User: What is the starting design, and how does it sit on its target? Here are the sequences.

Target, a DUF4911 domain-containing protein from Desulfovibrionaceae, possibly just one domain of it: MARKRRPRPCPPPPAQSGRTYVQIKPSDIAMFRFLLEAEDNLALFTIADRFRGVLLLRYSPHQEREFREFMAGLGKEMDIVFLPDPAVSA

Starting nanobody: EVQLVESGGGLVQAGGSLRLFCAASGFTISNYLMAWLRQAPGKRREWVALISSDGRILYADSVKDRFTISRDNAKNTVSLQMNSLKPEDTAIYFCARDAGGGGPLWGQGTQVTVSS

Here is the predicted structure of the unmutated complex.
């Protein structure tokens, strides 16, 4: 999804990469990594919890649409659960 | 040493079929995700089909229902049956093994050319 047309403020361009945590089945990690790496530098992949299948994905805010389209397409083939960012809530 | 060798490519008429083979040495294919990818001139390499270590299979939408990936654990090979071939399928086809974070291991590729 593209960002919304205008919540009230017009913030400066983002200074940092977008990030999201996801959970997938651990048996799907190899497939996820392989498919992500086949995309043209779409996101960085880090295993946050191999046992539980928790991954950290970091992407350029300028590629957020492409990243979300990749995730939506892949969600047709495997179960992907988006998780809250642990640094934000506690 | 770990090695992947593709074969079976060639020239074929549109609507025809080919079967590609990937011979693996230095490792047991059933322990790894194995995949076929392709690269047409001037285009980025794209995945085509994959088979996970537990046997789960996935196809790219562009080849679904026309291509079939399979593996033969006794011969340590992966195959790609390609039916109803189109000129758009023309590419170098690569066999790959997922290396679990070191990047995929690739073969040299085999050329498939589909004439109209």

Model: The binder is a single antibody domain with three loops, CDR1, CDR2 and CDR3, on a supporting framework. It begins without any dependable placement on the target. Nothing here comes from an experiment: the structures and all changes in binding are computed. Residues are numbered sequentially along each chain, rather than by an antibody scheme.

User: What does Gly103→Ser, in the binder's CDR3, do?

Model: The modelled interaction gets weaker. Serine adds a small polar side chain, but neither version settles on the target, so no contact explains the decline. The starting design stays.

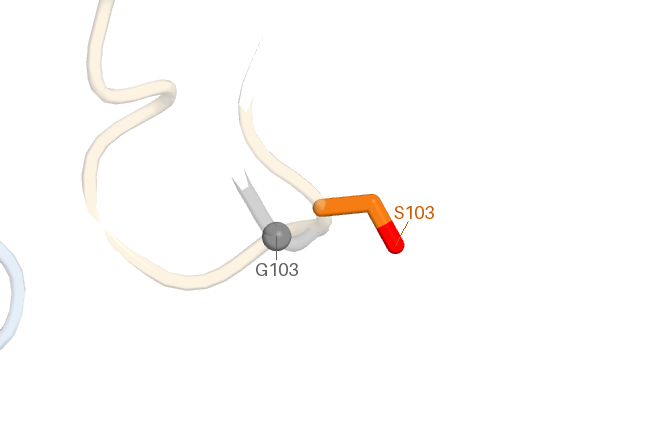
Gly103→Ser, with the old binder laid onto the new pose and the old side chain gray and the new orange; target residues, blue in these close-ups, are too distant to appear. Each close-up shows one of several predicted models, with close polar atoms joined by dashes; the text goes by what most predictions agree on, which may be fewer bonds.

User: And Gly103→Ile?

Model: This also weakens the modelled interaction and is dropped. The placement remains uncertain. With both a polar and a hydrophobic replacement doing worse, glycine's flexibility may matter here.

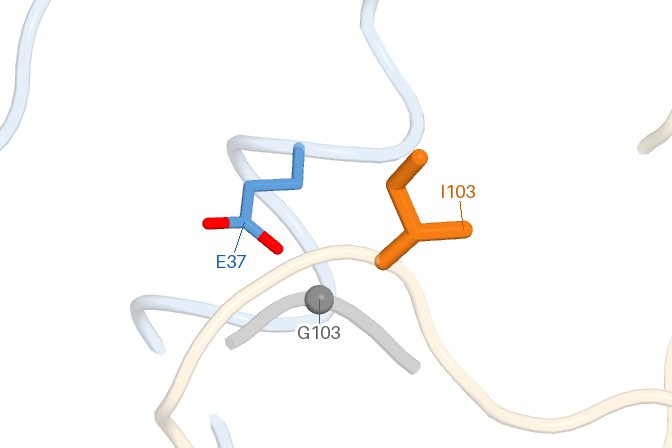
Gly103→Ile, with the target's Glu37.

User: What about Gly100→Ser, in the same loop?

Model: The modelled interaction is weaker, so Gly100 stays. The binder has no reliable position before or after, which leaves the cause open.

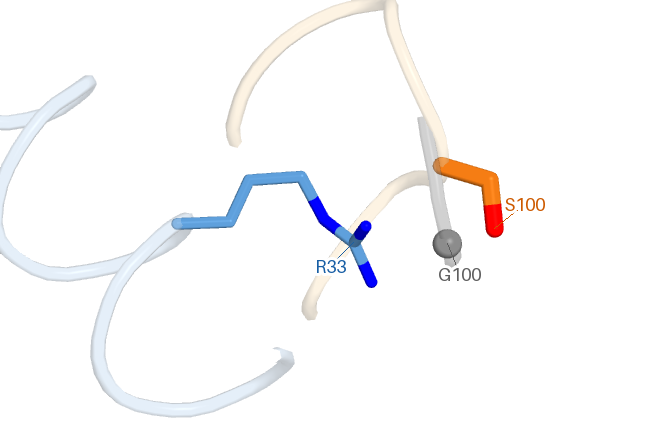
Gly100→Ser, with the target's Arg33.

User: How does Ala35→Gly, in CDR1, fare?

Model: It leaves the modelled interaction about the same. Removing the methyl group brings the binder no closer to a defined pose, and alanine is retained.

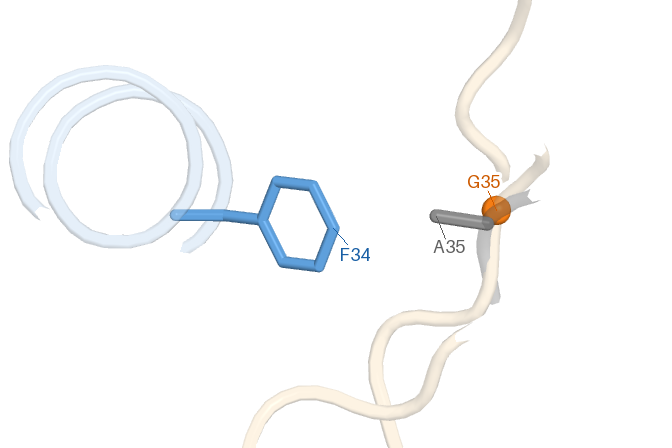
The binder's Ala35→Gly, with the target's Phe34.

User: What happens with Pro104→Ile, in CDR3?

Model: The modelled interaction gets much stronger, making this the best design so far. The proline version had no trustworthy placement, whereas Ile104 rests against Phe34, Glu37 and Ala38 on a target helix. Its branched hydrocarbon suits the phenylalanine ring and alanine methyl, and probably helps anchor the binder. Freeing the backbone from proline's ring may also contribute.

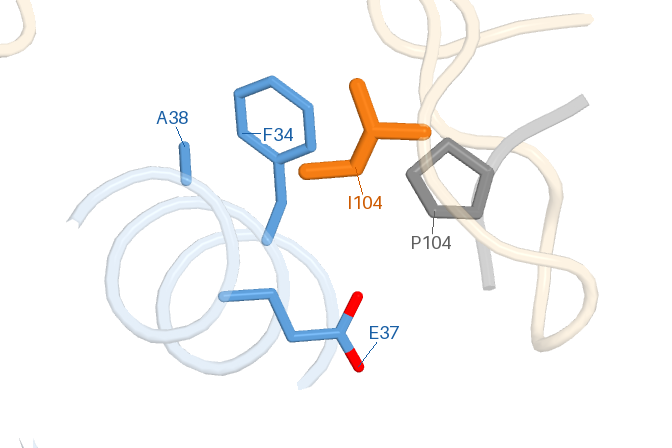
Pro104→Ile, with the target's Phe34, Glu37 and Ala38.

User: With that in place, what does Ile57→Leu do in CDR2?

Model: It strengthens the modelled interaction and is carried forward. Neither side chain keeps a consistent contact with the target. Elsewhere, the binder's Leu33 now meets the target's Ala30 and its Leu50 meets the target's Phe34, although its Asp98 comes near the similarly negative Glu37 of the target. The benefit seems indirect, perhaps from an adjustment of the loop.

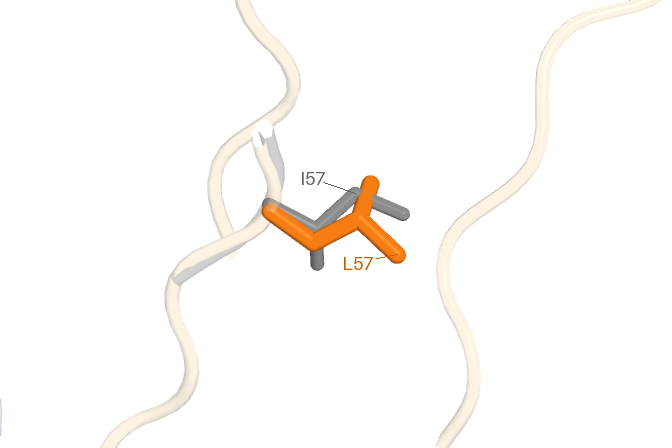
Ile57→Leu, with no target residue near enough to draw.

User: And Ala96→Ser, at the base of CDR3?

Model: The modelled interaction becomes much weaker, so alanine stays. Both residues lie against the target's Phe34. The binder gains contacts from Leu37 to that ring and from Leu58 to the target's Met31, but its Trp47 loses the target's Phe70. A plausible reading is that a hydroxyl fits poorly in this nonpolar spot and disturbs the surrounding fit.

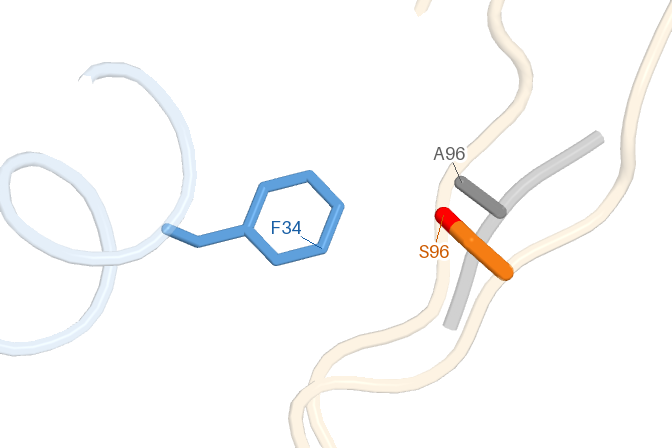
Ala96→Ser, with the target's Phe34.

User: What comes of Asn31→Asp, in CDR1?

Model: There is little change in the modelled interaction. Neither residue engages the target consistently, so the added charge apparently has little to act on. The binder keeps Asn31.

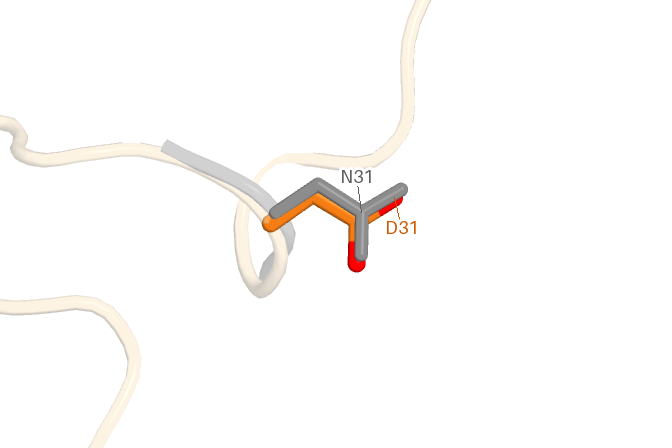
The binder's Asn31→Asp, with no target residue close enough to show.

User: How about Leu58→Phe, in CDR2?

Model: The modelled interaction weakens sharply, and the substitution is discarded. Leu58 lay against the target's Glu77, but with phenylalanine the whole binder's placement becomes uncertain. The larger, rigid ring may not fit where leucine does.

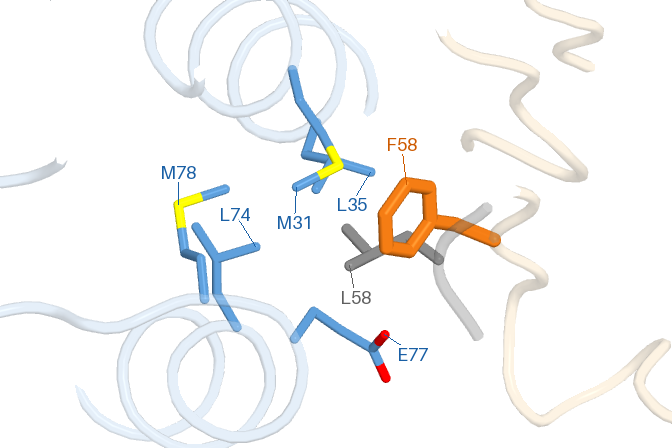
Leu58→Phe, with the target's Met31, Leu35, Leu74, Glu77 and Met78.

User: And its neighbour, Tyr59→Leu?

Model: This makes the modelled interaction much weaker, so Tyr59 remains. Either residue only grazes the target's Glu77, yet the binder shifts and loses framework contacts. Its Leu37 leaves the target's Ala38, its Arg45 loses a hydrogen bond to that alanine's backbone, and its Trp47 loses a backbone hydrogen bond to the target's Glu39. Tyrosine may therefore support the shape of the binding face.

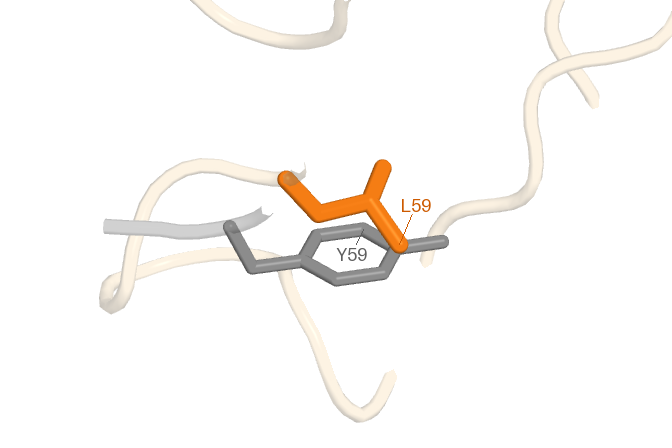
Tyr59→Leu, with no target residue within drawing range.

User: What does Asp98→Met do, in CDR3?

Model: A far weaker modelled interaction results, and aspartate stays. Asp98 touched the target's Phe34 while sitting near its negative Glu37. Methionine removes that charge pairing, but the binder no longer finds a reliable pose. The longer side chain may crowd the site.

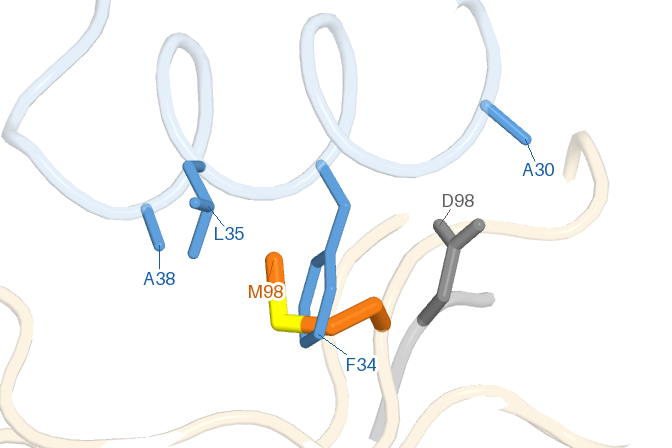
Asp98→Met, laid onto the earlier design's pose, with the target's Ala30, Phe34, Leu35 and Ala38.

User: And Asp98→Tyr?

Model: Again the modelled interaction is much weaker, and the substitution is set aside. An aromatic ring could in principle pair with the target's Phe34, but aspartate's contact gives way to an uncertain placement. Excess bulk would account for both replacements.

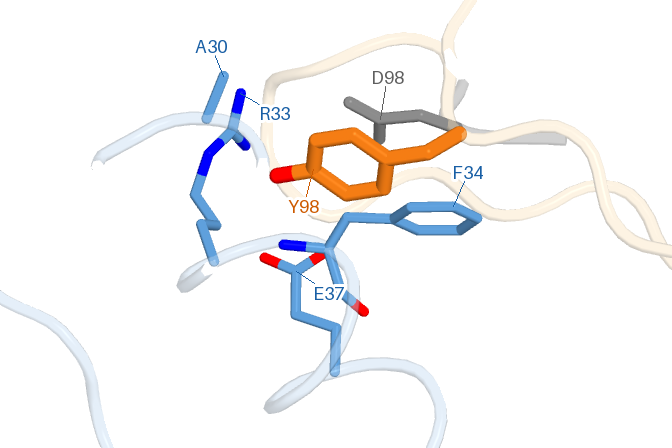
Asp98→Tyr, laid onto the earlier design's pose, with the target's Ala30, Arg33, Phe34 and Glu37.

User: What about Leu50→Trp, in CDR2?

Model: The modelled interaction gets far weaker, so leucine is kept. Leu50 nestled among the target's Met31, Phe34 and Leu35, a good hydrophobic match. With tryptophan there is no dependable pose, suggesting too little room for its double ring.

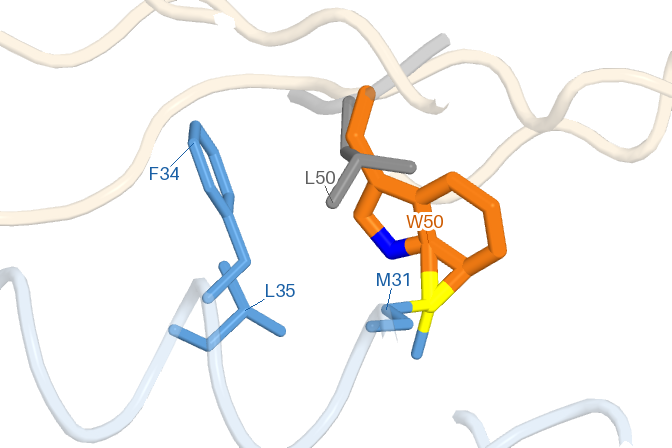
Leu50→Trp, with the target's Met31, Phe34 and Leu35.

User: How does Leu33→Ile, in CDR1, turn out?

Model: The modelled interaction gets stronger, and this becomes the best design so far. Isoleucine touches the same target residues as leucine: Ala30, Met31 and Phe34. Elsewhere, the binder's Arg56 gains a hydrogen bond to the backbone of the target's Glu77, its Tyr59 gains a backbone hydrogen bond with that glutamate, and its Leu58 reaches the target's Met31. Two pairings of negative charges also disappear, binder Asp61 with target Glu77 and binder Asp98 with target Glu37. Branching closer to the backbone may seat the whole binder more favorably.

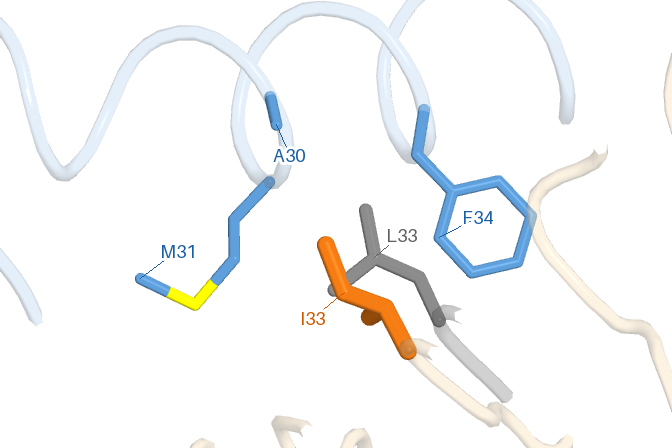
The binder's Leu33→Ile, with the target's Ala30, Met31 and Phe34.

User: On that design, what does Tyr59→Phe do?

Model: The modelled interaction is essentially unchanged, and tyrosine stays. The backbone hydrogen bond with the target's Glu77 survives. Taken with the earlier leucine result, this suggests that the aromatic ring matters and its hydroxyl is dispensable.

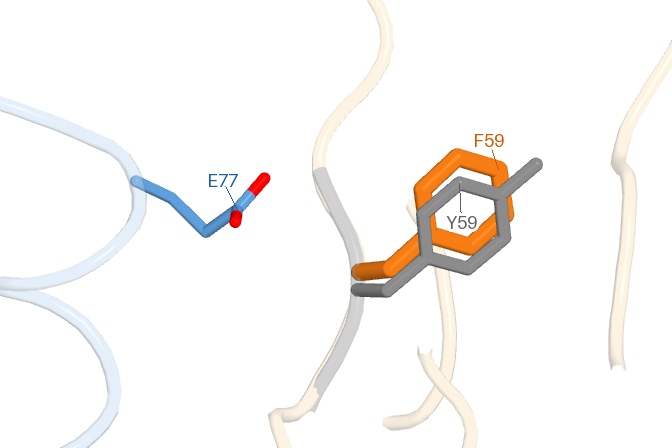
Tyr59→Phe, with the target's Glu77.

User: And Asp98→Asn?

Model: The modelled interaction holds about level, so Asp98 is retained. Asparagine is similar in size and keeps the contact with the target's Phe34. Removing the charge may offer little now that the position is no longer close to the target's Glu37.

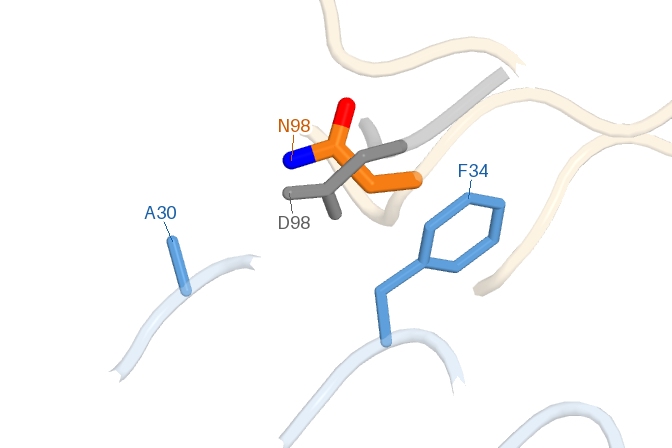
Asp98→Asn, with the target's Ala30 and Phe34.

User: What happens with Leu58→Glu?

Model: The modelled interaction gets much weaker, and leucine stays. Leu58 touched the target's Met31 and Glu77, while the glutamate version has no reliable placement. A negative charge probably suits neither the nonpolar methionine nor the acidic neighbour. Since phenylalanine also did poorly, both shape and chemistry seem to count.

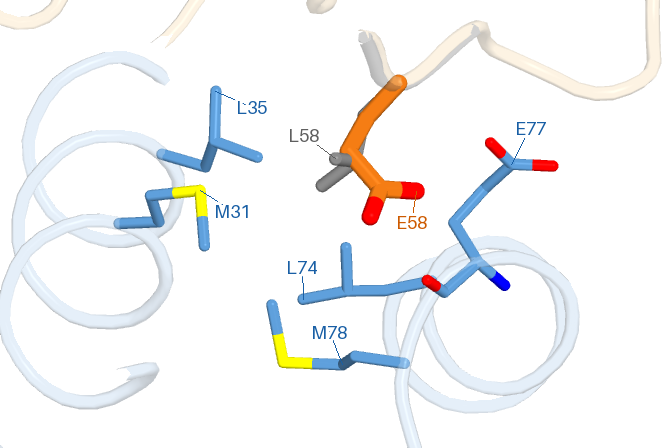
Leu58→Glu, laid onto the earlier design's pose, with the target's Met31, Leu35, Leu74, Glu77 and Met78.

User: How about Ser52→Ile, in CDR2?

Model: It greatly weakens the modelled interaction and is not kept. Serine only brushed the target's Met31, and isoleucine makes fuller contact. However, the binder's Arg56 loses that methionine, its Leu50 loses the target's Phe34, and its Arg44 loses a hydrogen bond to the backbone of the target's Glu39. The added bulk appears to buy one contact by displacing others.

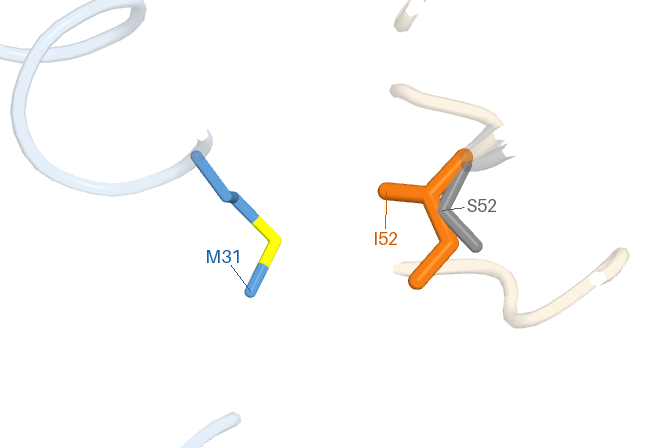
Ser52→Ile, with the target's Met31.

User: And Asp98→Ser?

Model: The modelled interaction stays about the same, and aspartate remains. Serine also touches the target's Phe34. Compact polar residues thus seem interchangeable here, unlike the larger methionine and tyrosine, though those were tried before Leu33→Ile.

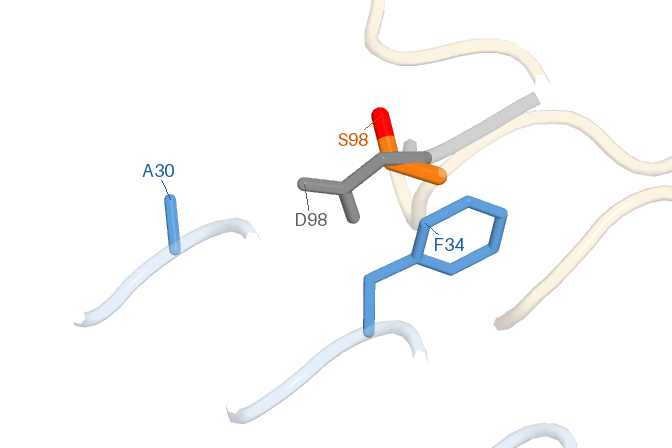
Asp98→Ser, with the target's Ala30 and Phe34.

User: Which design comes out best overall?

Model: The one combining Pro104→Ile, Ile57→Leu and Leu33→Ile. Its modelled interaction is far stronger than the starting design's, and its interface is predicted with confidence.

Final nanobody: EVQLVESGGGLVQAGGSLRLFCAASGFTISNYIMAWLRQAPGKRREWVALISSDGRLLYADSVKDRFTISRDNAKNTVSLQMNSLKPEDTAIYFCARDAGGGGILWGQGTQVTVSS

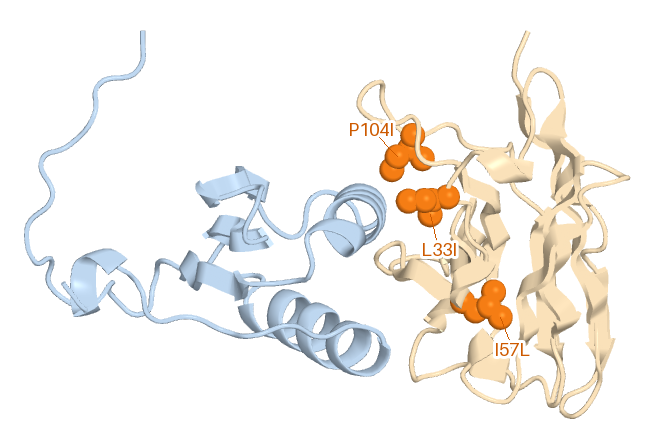
The whole final complex, with the target pale blue, the binder pale orange and the side chains that differ from the start as orange spheres.

User: So what does this target want from a binder?

Model: The predictions favor a closely fitted, largely nonpolar surface over the target helix bearing Ala30, Met31, Phe34, Leu35 and Ala38. Phe34 is the hub, touched by the binder's Ile33, Ala35, Leu50, Ala96, Asp98 and Ile104. The binder's framework extends this surface: Leu37 and Trp106 cover the target's Ala38, and Trp47 reaches the target's Leu35, Phe70 and Leu74.

Polar contacts surround that core. The binder's Arg44, Arg45 and Trp47 form hydrogen bonds around the target's Ala38 and Glu39, and its Arg56 and Tyr59 do so with the target's Glu77. Salt bridges join binder Arg45 to target Asp40, Arg56 to Asp28, Asp61 to Lys76 and Lys64 to Glu77. These charged binder residues were never varied, so their individual importance is unknown.

On the binder, the predictions favor isoleucine at 104 and 33, leucine at 50 and 58, and alanine at 96. They also favor small residues at 52 and 98, an aromatic ring at 59, and leucine at 57, which seems to act indirectly. They disfavor extra bulk at 50, 52, 58 and 98, a hydroxyl at 96 and a negative charge at 58. Medium-sized hydrophobic side chains that leave the neighbouring contacts intact are expected to serve this site best.